# Nanobody design against Stegomyia putative odorant-binding protein 56a

Target, putative odorant-binding protein 56a: MARLLLVLVFILHGCLAEYSKYQLDAFKDIGDQCYRNLAIPDDSDLLERIQYHRNVTDDPLTKEFILCGQKLLGWQDSEGNFQNEVIIKFFSDRYDAEQVKEVIEQCTLPSGETLADRAYGFYQCYFKHKKYAI

Starting nanobody (numbered sequentially, without an antibody scheme): QVQLVESGGGLVQAGGSLRLSCAASGITFGISPMGWYRQAPGKERELVAGIIVITAITYYADSVKGRFTISRDNAKNTVYLQMNSLKPEDTAVYYCAAEVYTGTSTTYWGQGTQVTVSS

Structure prediction before any mutation:
Amino acid sequence: MARLLLVLVFILHGCLAEYSKYQLDAFKDIGDQCYRNLAIPDDSDLLERIQYHRNVTDDPLTKEFILCGQKLLGWQDSEGNFQNEVIIKFFSDRYDAEQVKEVIEQCTLPSGETLADRAYGFYQCYFKHKKYAI
Amino acid sequence: QVQLVESGGGLVQAGGSLRLSCAASGITFGISPMGWYRQAPGKERELVAGIIVITAITYYADSVKGRFTISRDNAKNTVYLQMNSLKPEDTAVYYCAAEVYTGTSTTYWGQGTQVTVSS
């Protein structure tokens, strides 16, 4: 009884959406646009790999795709500066705002030679440091 | 071709209100981030407010928070700036902007609309 209940709890936690419906809808919309902009084949799993931080590579196309998404979400402005308020608001739909703020502020320090390198650096930093859960 | 047309500017007394409109064409309105900028005589153009159309997230310059509200109407492909509690220092030409990404990022600008706030 107790072992089966523990296994069910772990299965449910592993199946809980990391993202809200609002966030998933946004990722689909920017993903569709960025696939077109970068001529990525429709059957590519790149969006899914990026969303869930699975087998993410550092090739130029992957970095450009991440940058494309960040631009459309307004996480970087036209000059490539991070817009922390926008990023915090986006993630606070699913997670505690103060915990989100802590991660975002440490991950939006300037780094990288190109806008794509900066976008990739933020992405890597975010997934390395996100520890918030409900 | 991308076109942004601002309207709604004018002369108003301090403490008054104005609503600016920006009609957009030639872009995928539901995707491109949009915003309002302003430029006063002898000053650089500065951000006033922005909206991330995909997420409806808004953001503001500190000088206008609590007084200005950016919003959109998807059916009209239009972005609005509601300006309340206007001050003489809000006097400027106000520009609508859209950020279009097609593999490179391009900012499109409207022609601008004058807002004058008298004391």
């Amino acid at each position: 009884m107790a072992r089966l209940l523990l296994v069910l709890v772990f299965i449910l936690h592993g199946c809980l959406a990391e993202y809200s419906k609002y966030q998933l809808d946004a990722f689909k919309d920017i993903g569709d646009q960025c696939y077109r902009n970068l001529a990525i084949p429709d059957d590519s799993d790149l969006l899914e790999r990026i969303q869930y931080h699975r087998n993410v590579t550092d090739d130029p196309l992957t970095k450009e795709f991440i940058l494309c998404g960040q631009k459309l979400l307004g996480w970087q402005d036209s000059e490539g500066n991070f817009q922390n308020e926008v990023i915090i608001k986006f993630f606070s739909d699913r997670y505690d705002a103060e915990q989100v703020k802590e991660v975002i502020e440490q991950c939006t320090l300037p780094s990288g030679e190109t806008l794509a390198d900066r976008a990739y650096g933020f992405y890597q930093c975010y997934f390395k440091h996100k520890k918030y859960a409900i | 071709q991308v076109q942004l047309v601002e309207s709604g500017g004018g002369l108003v007394q301090a403490g008054g209100s104005l609503r600016l409109s920006c009609a957009a064409s030639g872009i995928t309105f539901g995707i491109s981030p949009m915003g309002w900028y302003r430029q006063a005589p002898g000053k650089e153009r500065e951000l006033v407010a922005g909206i991330i159309v995909i997420t409806a997230i808004t953001y503001y310059a500190d000088s206008v928070k609590g007084r200005f509200t950016i919003s959109r109407d998807n059916a009209k492909n239009t972005v609005y700036l509601q300006m309340n509690s206007l001050k003489p220092e809000d006097t400027a030409v106000y520009y609508c902007a859209a950020e279009v990404y097609t593999g490179t990022s391009t900012t499109y600008w409207g022609q601008g609309t004058q807002v004058t706030v008298s004391s």

All structures and outcomes here were computed, and none was tested in the laboratory.

Trial 1. Tyr101Asn ranked far lower than the starting design. In CDR3, Tyr101 had packed against target Cys68 and formed hydrogen bonds to target Glu64 and, through its backbone, Asn37. With the small, polar asparagine, the nanobody could not be placed reliably on the target, so there were no new contacts to compare. A shorter reach may have contributed.

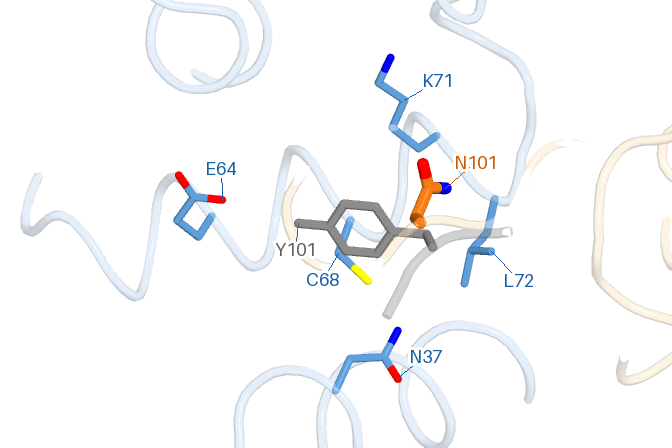
Tyr101Asn is overlaid on the earlier pose near target Asn37, Glu64 and Cys68, with the old side chain gray, the new one orange and target residues blue. The close-ups each come from a single predicted structure, whose polar contacts are dashed; only those that persist from model to model count as bonds in the text.

Trial 2. Thr55Leu also ranked far lower. This CDR2 position kept its backbone hydrogen bond to target Tyr22 and its packing on Tyr22 and Phe90, and the leucine reached target Leu73 as well. Nearby, however, binder Ile57 lost target Phe90 and binder Thr58 lost its backbone bond to target Lys89. The larger side chain may have displaced its neighbours.

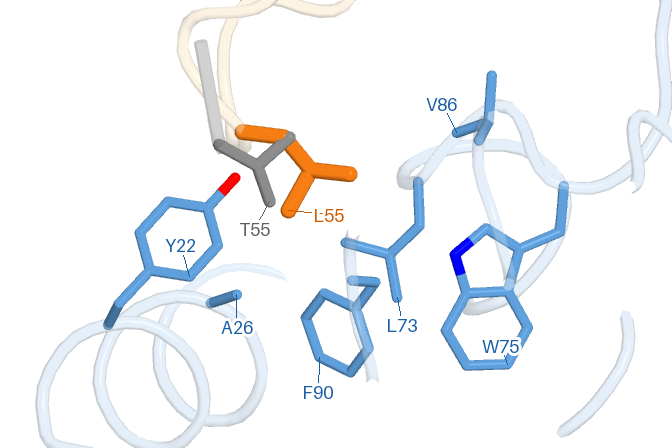
Thr55Leu is shown among target Tyr22, Leu73 and Phe90.

Trial 3. Tyr101Glu left the ranking about the same. Glutamate kept the backbone bond to target Asn37 and traded the contacts with target Glu64 and Cys68 for packing on Leu72. CDR1 also rearranged, with binder Gly30 and Ser32 gaining hydrogen bonds to the target. An aromatic ring at position 101 was therefore not essential, and the starting design remained the working design.

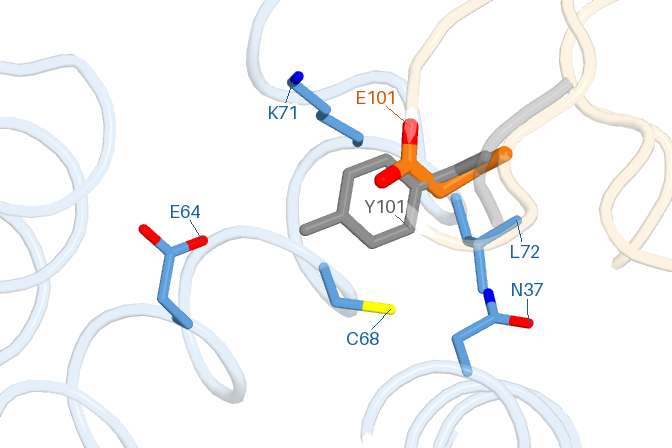
Tyr101Glu is shown near target Asn37, Glu64, Cys68 and Leu72.

Trial 4. Ala56Gly made no real difference to the ranking and was not kept. Neither residue made a steady contact with the target, although the position lay between two CDR2 residues that did. The methyl group appeared to contribute little.

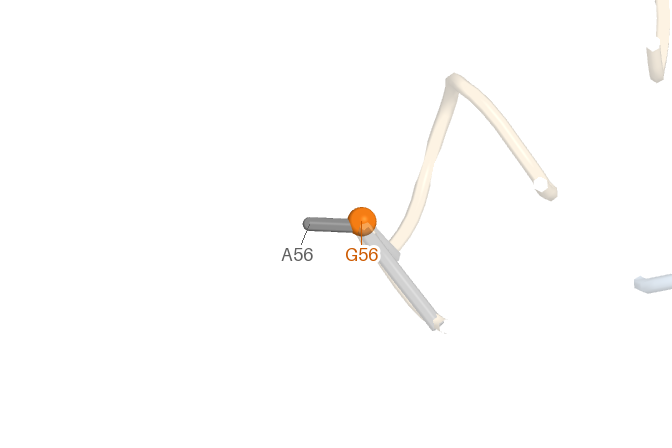
Ala56Gly is shown with no target residue close enough to draw.

Trial 5. With Thr55Val + Gly103Val, the design ranked far lower. Val55 reproduced the threonine's contacts with target Tyr22 and Phe90. In CDR3, Gly103 had grazed target Asn37, and valine added only faint contacts with target Leu38 and Glu64. The contacts did not explain the drop, which could have come from losing the threonine's hydroxyl, the glycine's flexibility or both.

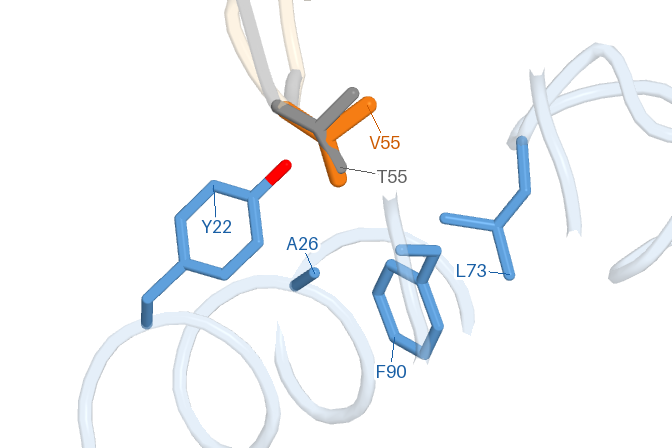
Thr55Val is shown beside target Tyr22, Ala26, Leu73 and Phe90.

Trial 6. Phe29Ser ranked higher and became the working design. The phenylalanine in CDR1 had made no steady target contact, and the serine only brushed target Gln33 and Arg36. The larger change was further along the loop. Binder Gly30 gained a backbone hydrogen bond to target Gln33, and binder Ser32 bonded to the backbone of target Lys71 and Leu72, while binder Ile31 and Pro33 came off Leu72. Removing the ring may have helped CDR1 settle, although a similar shift in trial 3 had brought no gain.

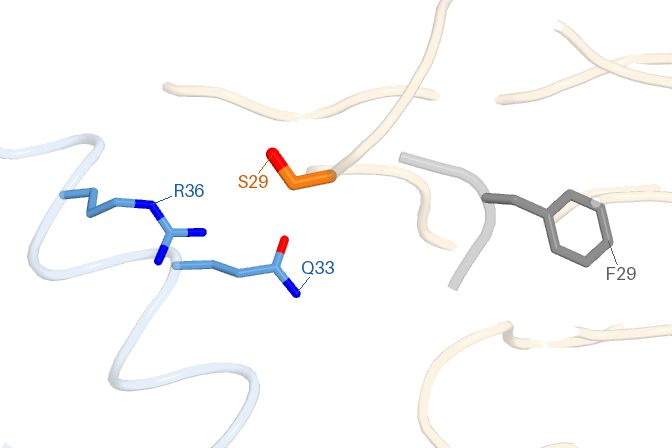
Phe29Ser is shown near target Gln33 and Arg36, with the old binder overlaid on the new pose.

Trial 7. Tyr59Glu ranked lower than the working design. Tyr59 in CDR2 had rested on target Val86, whereas glutamate found no steady partner. A carboxylate was probably a poor match for a nonpolar patch next to the acidic target Glu85. New packing between binder Ser105 and target Ser78 did not make up the difference.

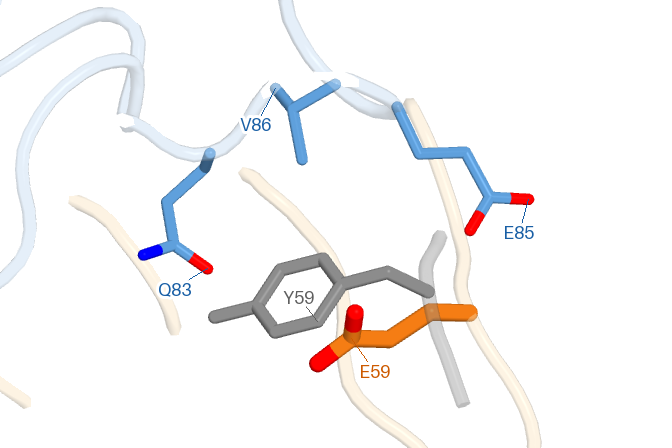
Tyr59Glu is shown beside target Gln83, Glu85 and Val86.

Trial 8. Thr58Ile ranked far lower, even though this CDR2 position kept its backbone bond to target Lys89. The losses appeared in CDR1, where binder Gly30 and Ser32 gave up the hydrogen bonds gained in trial 6. Binder Pro33 returned to target Leu72 and binder Tyr101 to its bond with target Asn37, much as in the starting design. The local contacts did not reveal why the effect spread so far.

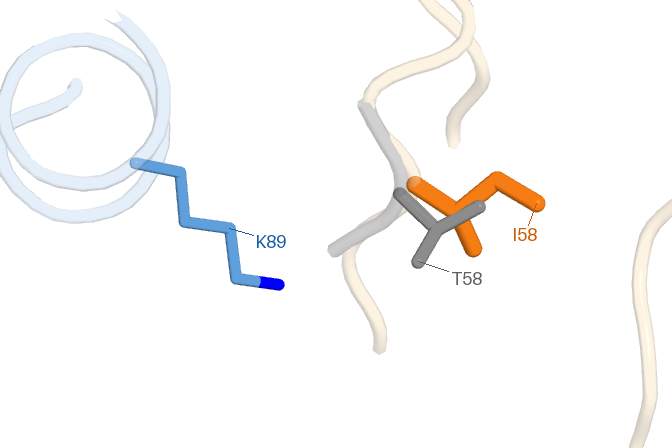
Thr58Ile is shown next to target Lys89.

Trial 9. Ile57Thr produced a design that ranked far lower. In CDR2, Ile57 had packed against target Val86, Lys89 and Phe90. Threonine kept only Lys89 and added a hydrogen bond to target Tyr22, while binder Ser32 lost its bond to the target Lys71 backbone. The new polar contact seemed a poor exchange for close hydrophobic packing.

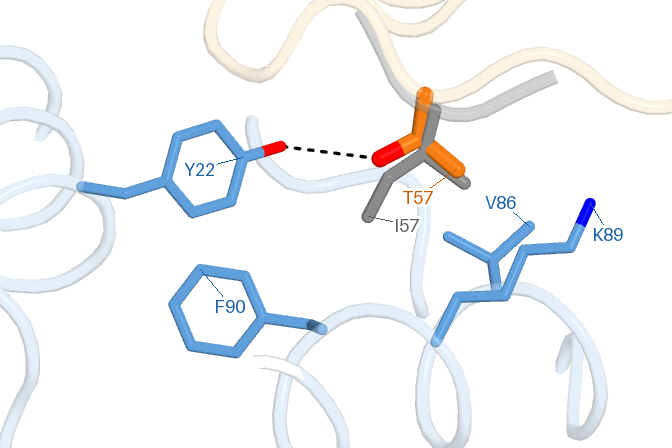
Ile57Thr is shown among target Tyr22, Val86, Lys89 and Phe90.

Trial 10. Thr58Trp + Thr102Tyr ranked far lower, and no dependable binding pose emerged. Thr58 had bonded through its backbone to target Lys89, and Thr102 in CDR3 had lightly touched target Asn37. Either large ring might have crowded the interface or altered its loop, but their effects could not be separated.

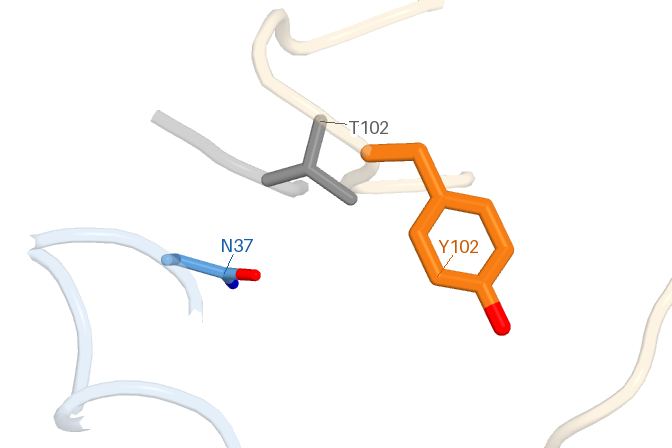
Thr102Tyr is overlaid on the earlier pose near target Asn37.

Trial 11. Ile57Leu ranked far lower despite preserving size and hydrophobicity. Leucine still packed on target Lys89 and Phe90 but missed Val86, and binder Ser32 again lost its bond to target Lys71. Threonine had missed Val86 too, which suggested that the site needed both the nonpolar bulk of isoleucine and its particular branching.

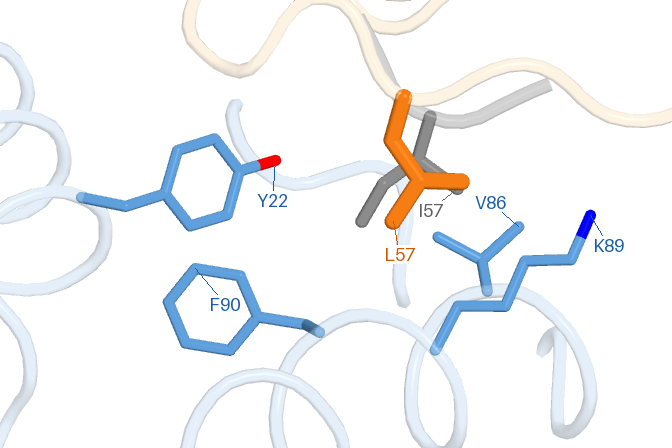
Ile57Leu is shown against target Val86, Lys89 and Phe90.

Trial 12. The pair Gly30Tyr + Ile52Val ranked lower. In CDR1, Tyr30 packed on target Gln33, Arg36 and Asn37 in place of the glycine's backbone bond to Gln33. Binder Ser29 picked up bonds to Gln33 and Arg36, but binder Ser32 lost its bond to target Lys71. In CDR2, the shorter Val52 kept target Leu73 and fell short of Val86. The added CDR1 contacts apparently did not offset these losses, though neither edit was tested alone.

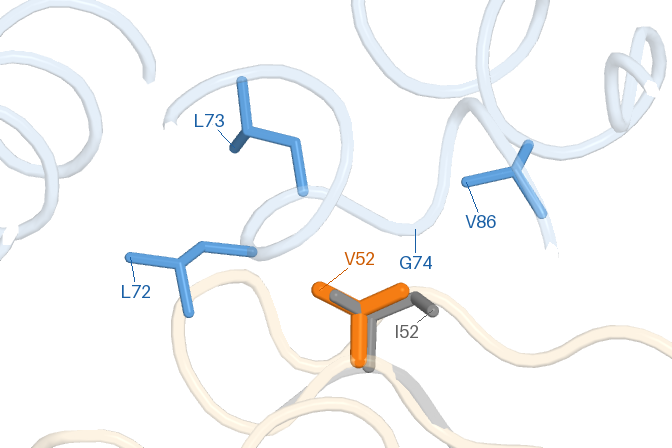
Ile52Val is shown near target Leu72, Leu73, Gly74 and Val86.

Trial 13. Pro33Asn + Ser105Asp ranked higher, and both edits joined Phe29Ser in the working design. Position 33 in CDR1 had no steady target contact before or after. In CDR3, Ser105 had only skimmed target Lys71, whereas aspartate formed a salt bridge with it and packed on both Lys71 and target Ser78. Binder Ile54 lost target Ile30, and binder Glu99 lost Ser78. The charge pair was the most visible explanation for the gain, but an effect of Asn33 on loop shape could not be excluded.

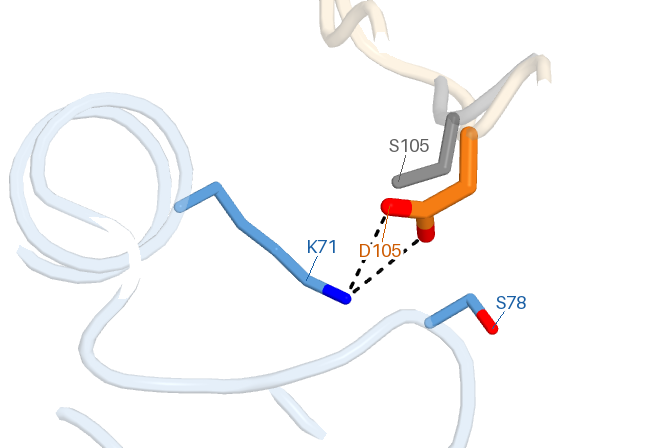
Ser105Asp is shown with target Lys71 and Ser78.

Trial 14. Ile54Phe + Ile57Thr ranked far lower than the updated working design. In CDR2, Ile54 had packed on target Ala26 and Asp29, and phenylalanine traded Ala26 for target Ile30 and Leu72. Thr57 again lost target Val86 and Phe90. Binder Tyr59 also left Val86, and binder Ser32 lost its bond to target Lys71. Since Ile57Thr had been costly alone, the result said little about Phe54.

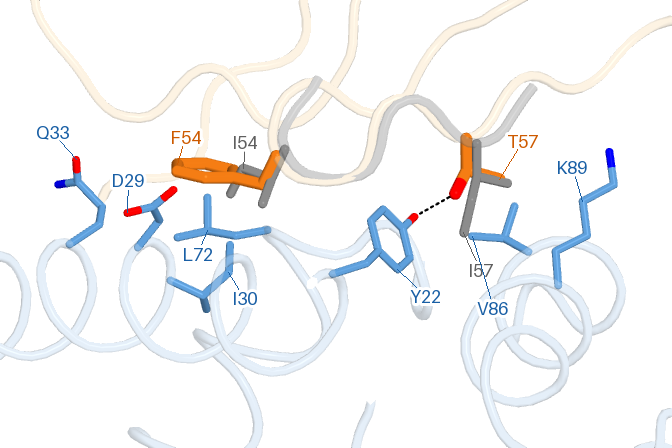
Ile54Phe + Ile57Thr is shown with target Asp29, Ile30, Leu72, Val86 and Lys89.

Trial 15. Ile54Leu + Ile57Glu likewise ranked far lower. Leu54 shifted from target Ala26 toward Ile30 and Leu72, as phenylalanine had. Glu57 formed a salt bridge with target Lys89 and kept Val86, but lost Phe90. Binder Thr55 and Thr58 both lost their backbone bonds to the target, and binder Tyr59 came off Val86. Whichever edit was responsible, the salt bridge did not appear to compensate for a poorly seated CDR2.

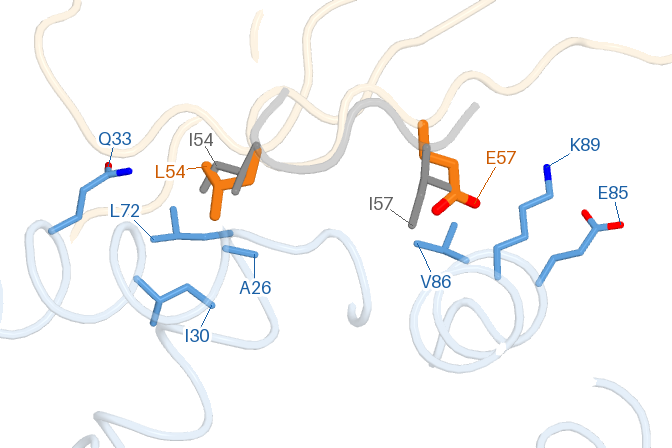
Ile54Leu + Ile57Glu is shown with target Ala26, Ile30, Leu72, Val86 and Lys89.

Trial 16. The Ser32Leu variant ranked far lower. Ser32 in CDR1 had bonded to the backbone of target Lys71 and packed on Leu72. Leucine, with no hydroxyl to offer, merely packed on Lys71. Binder Asp105 lost its packing on that lysine, and binder Ile52 lost target Val86. A small polar side chain seemed better suited to this close approach to the target backbone.

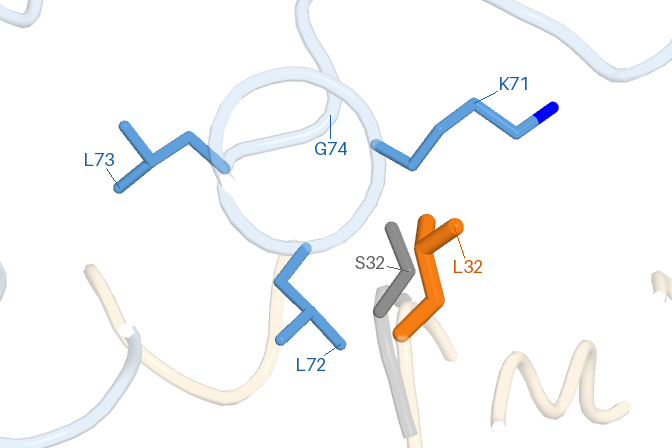
Ser32Leu is shown beside target Lys71, Leu72, Leu73 and Gly74.

Trial 17. Tyr59Val ranked about level with the working design and was not carried forward. Valine packed on target Glu85 in place of the tyrosine's contact with Val86. Taken with trial 7, this suggested that position 59 could do without a ring, and that the glutamate's charge had been the likelier problem.

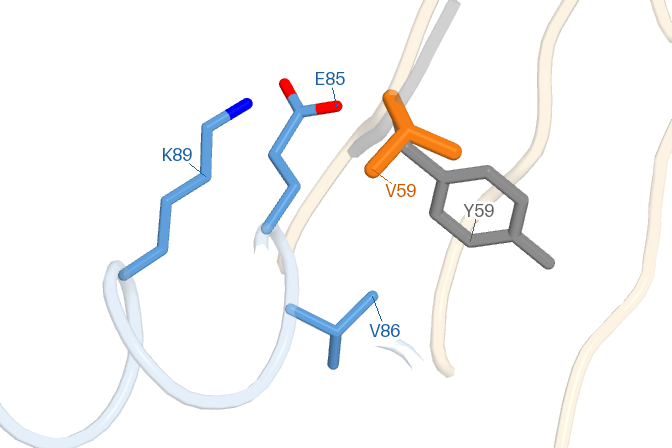
Tyr59Val is shown near target Glu85, Val86 and Lys89.

Trial 18. Thr55Val + Tyr101Met ranked far lower. Val55 once more kept the contacts with target Tyr22 and Phe90. Tyr101 had packed on target Cys68 and Lys71, and methionine retained only Lys71. Binder Gly30 and Ser32 lost their bonds to target Gln33 and Lys71, and binder Ile52 lost target Val86. Thr55Val had now appeared in two large drops, but never alone, so its share remained uncertain.

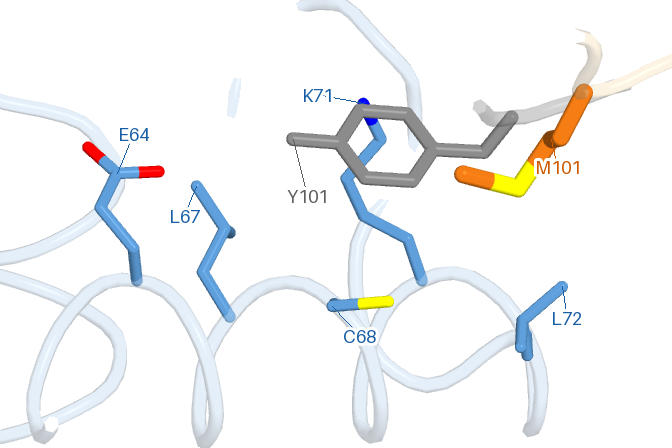
Tyr101Met is shown among target Glu64, Leu67, Cys68, Lys71 and Leu72.

The best design overall came from trial 13 and carried Phe29Ser + Pro33Asn + Ser105Asp. It ranked far higher than the starting nanobody, and its interface was predicted with confidence.

Final sequence: QVQLVESGGGLVQAGGSLRLSCAASGITSGISNMGWYRQAPGKERELVAGIIVITAITYYADSVKGRFTISRDNAKNTVYLQMNSLKPEDTAVYYCAAEVYTGTDTTYWGQGTQVTVSS

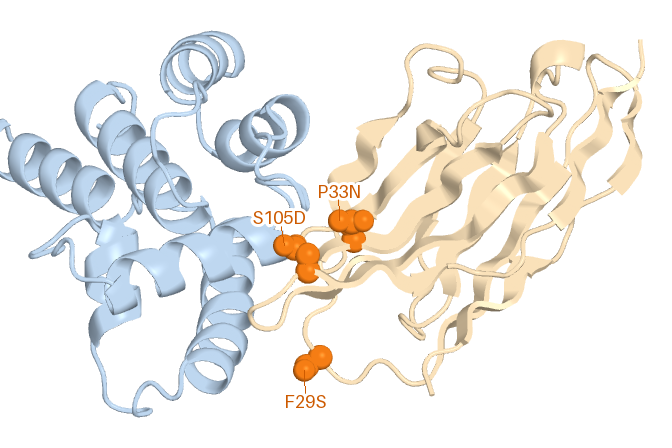
The final complex is shown with the target pale blue, the binder pale orange and the side chains that differ from the start as orange spheres.

Against this target, the predictions favored a closely fitted, largely hydrophobic CDR2. Binder Ile57 covered target Val86, Lys89 and Phe90, and even leucine was a poor substitute. Binder Thr55 and Thr58 supplied backbone bonds to target Tyr22 and Lys89, and every variant that replaced either threonine ranked far lower. Binder Ile52, on target Leu73 and Val86, and Ile54, on target Ala26 and Asp29, completed the patch, though they were only edited in pairs with other positions. Binder position 59 accepted tyrosine or valine.

In CDR1, the predictions favored small residues: serine at 29, glycine at 30 bonding to target Gln33, and serine at 32 bonding to the target Lys71 backbone. In CDR3, they favored aspartate at 105, introduced together with Asn33, opposite the charge of that same lysine. Tyr101 stayed on target Cys68 and Lys71, although glutamate had been tolerated there in the starting design.

The predictions argued against asparagine at binder position 101, glutamate at 59, leucine at 32 and bulkier nonpolar residues at 55 or 58. They also gave no support for adding a hydrogen bond or salt bridge at the expense of the CDR2 fit.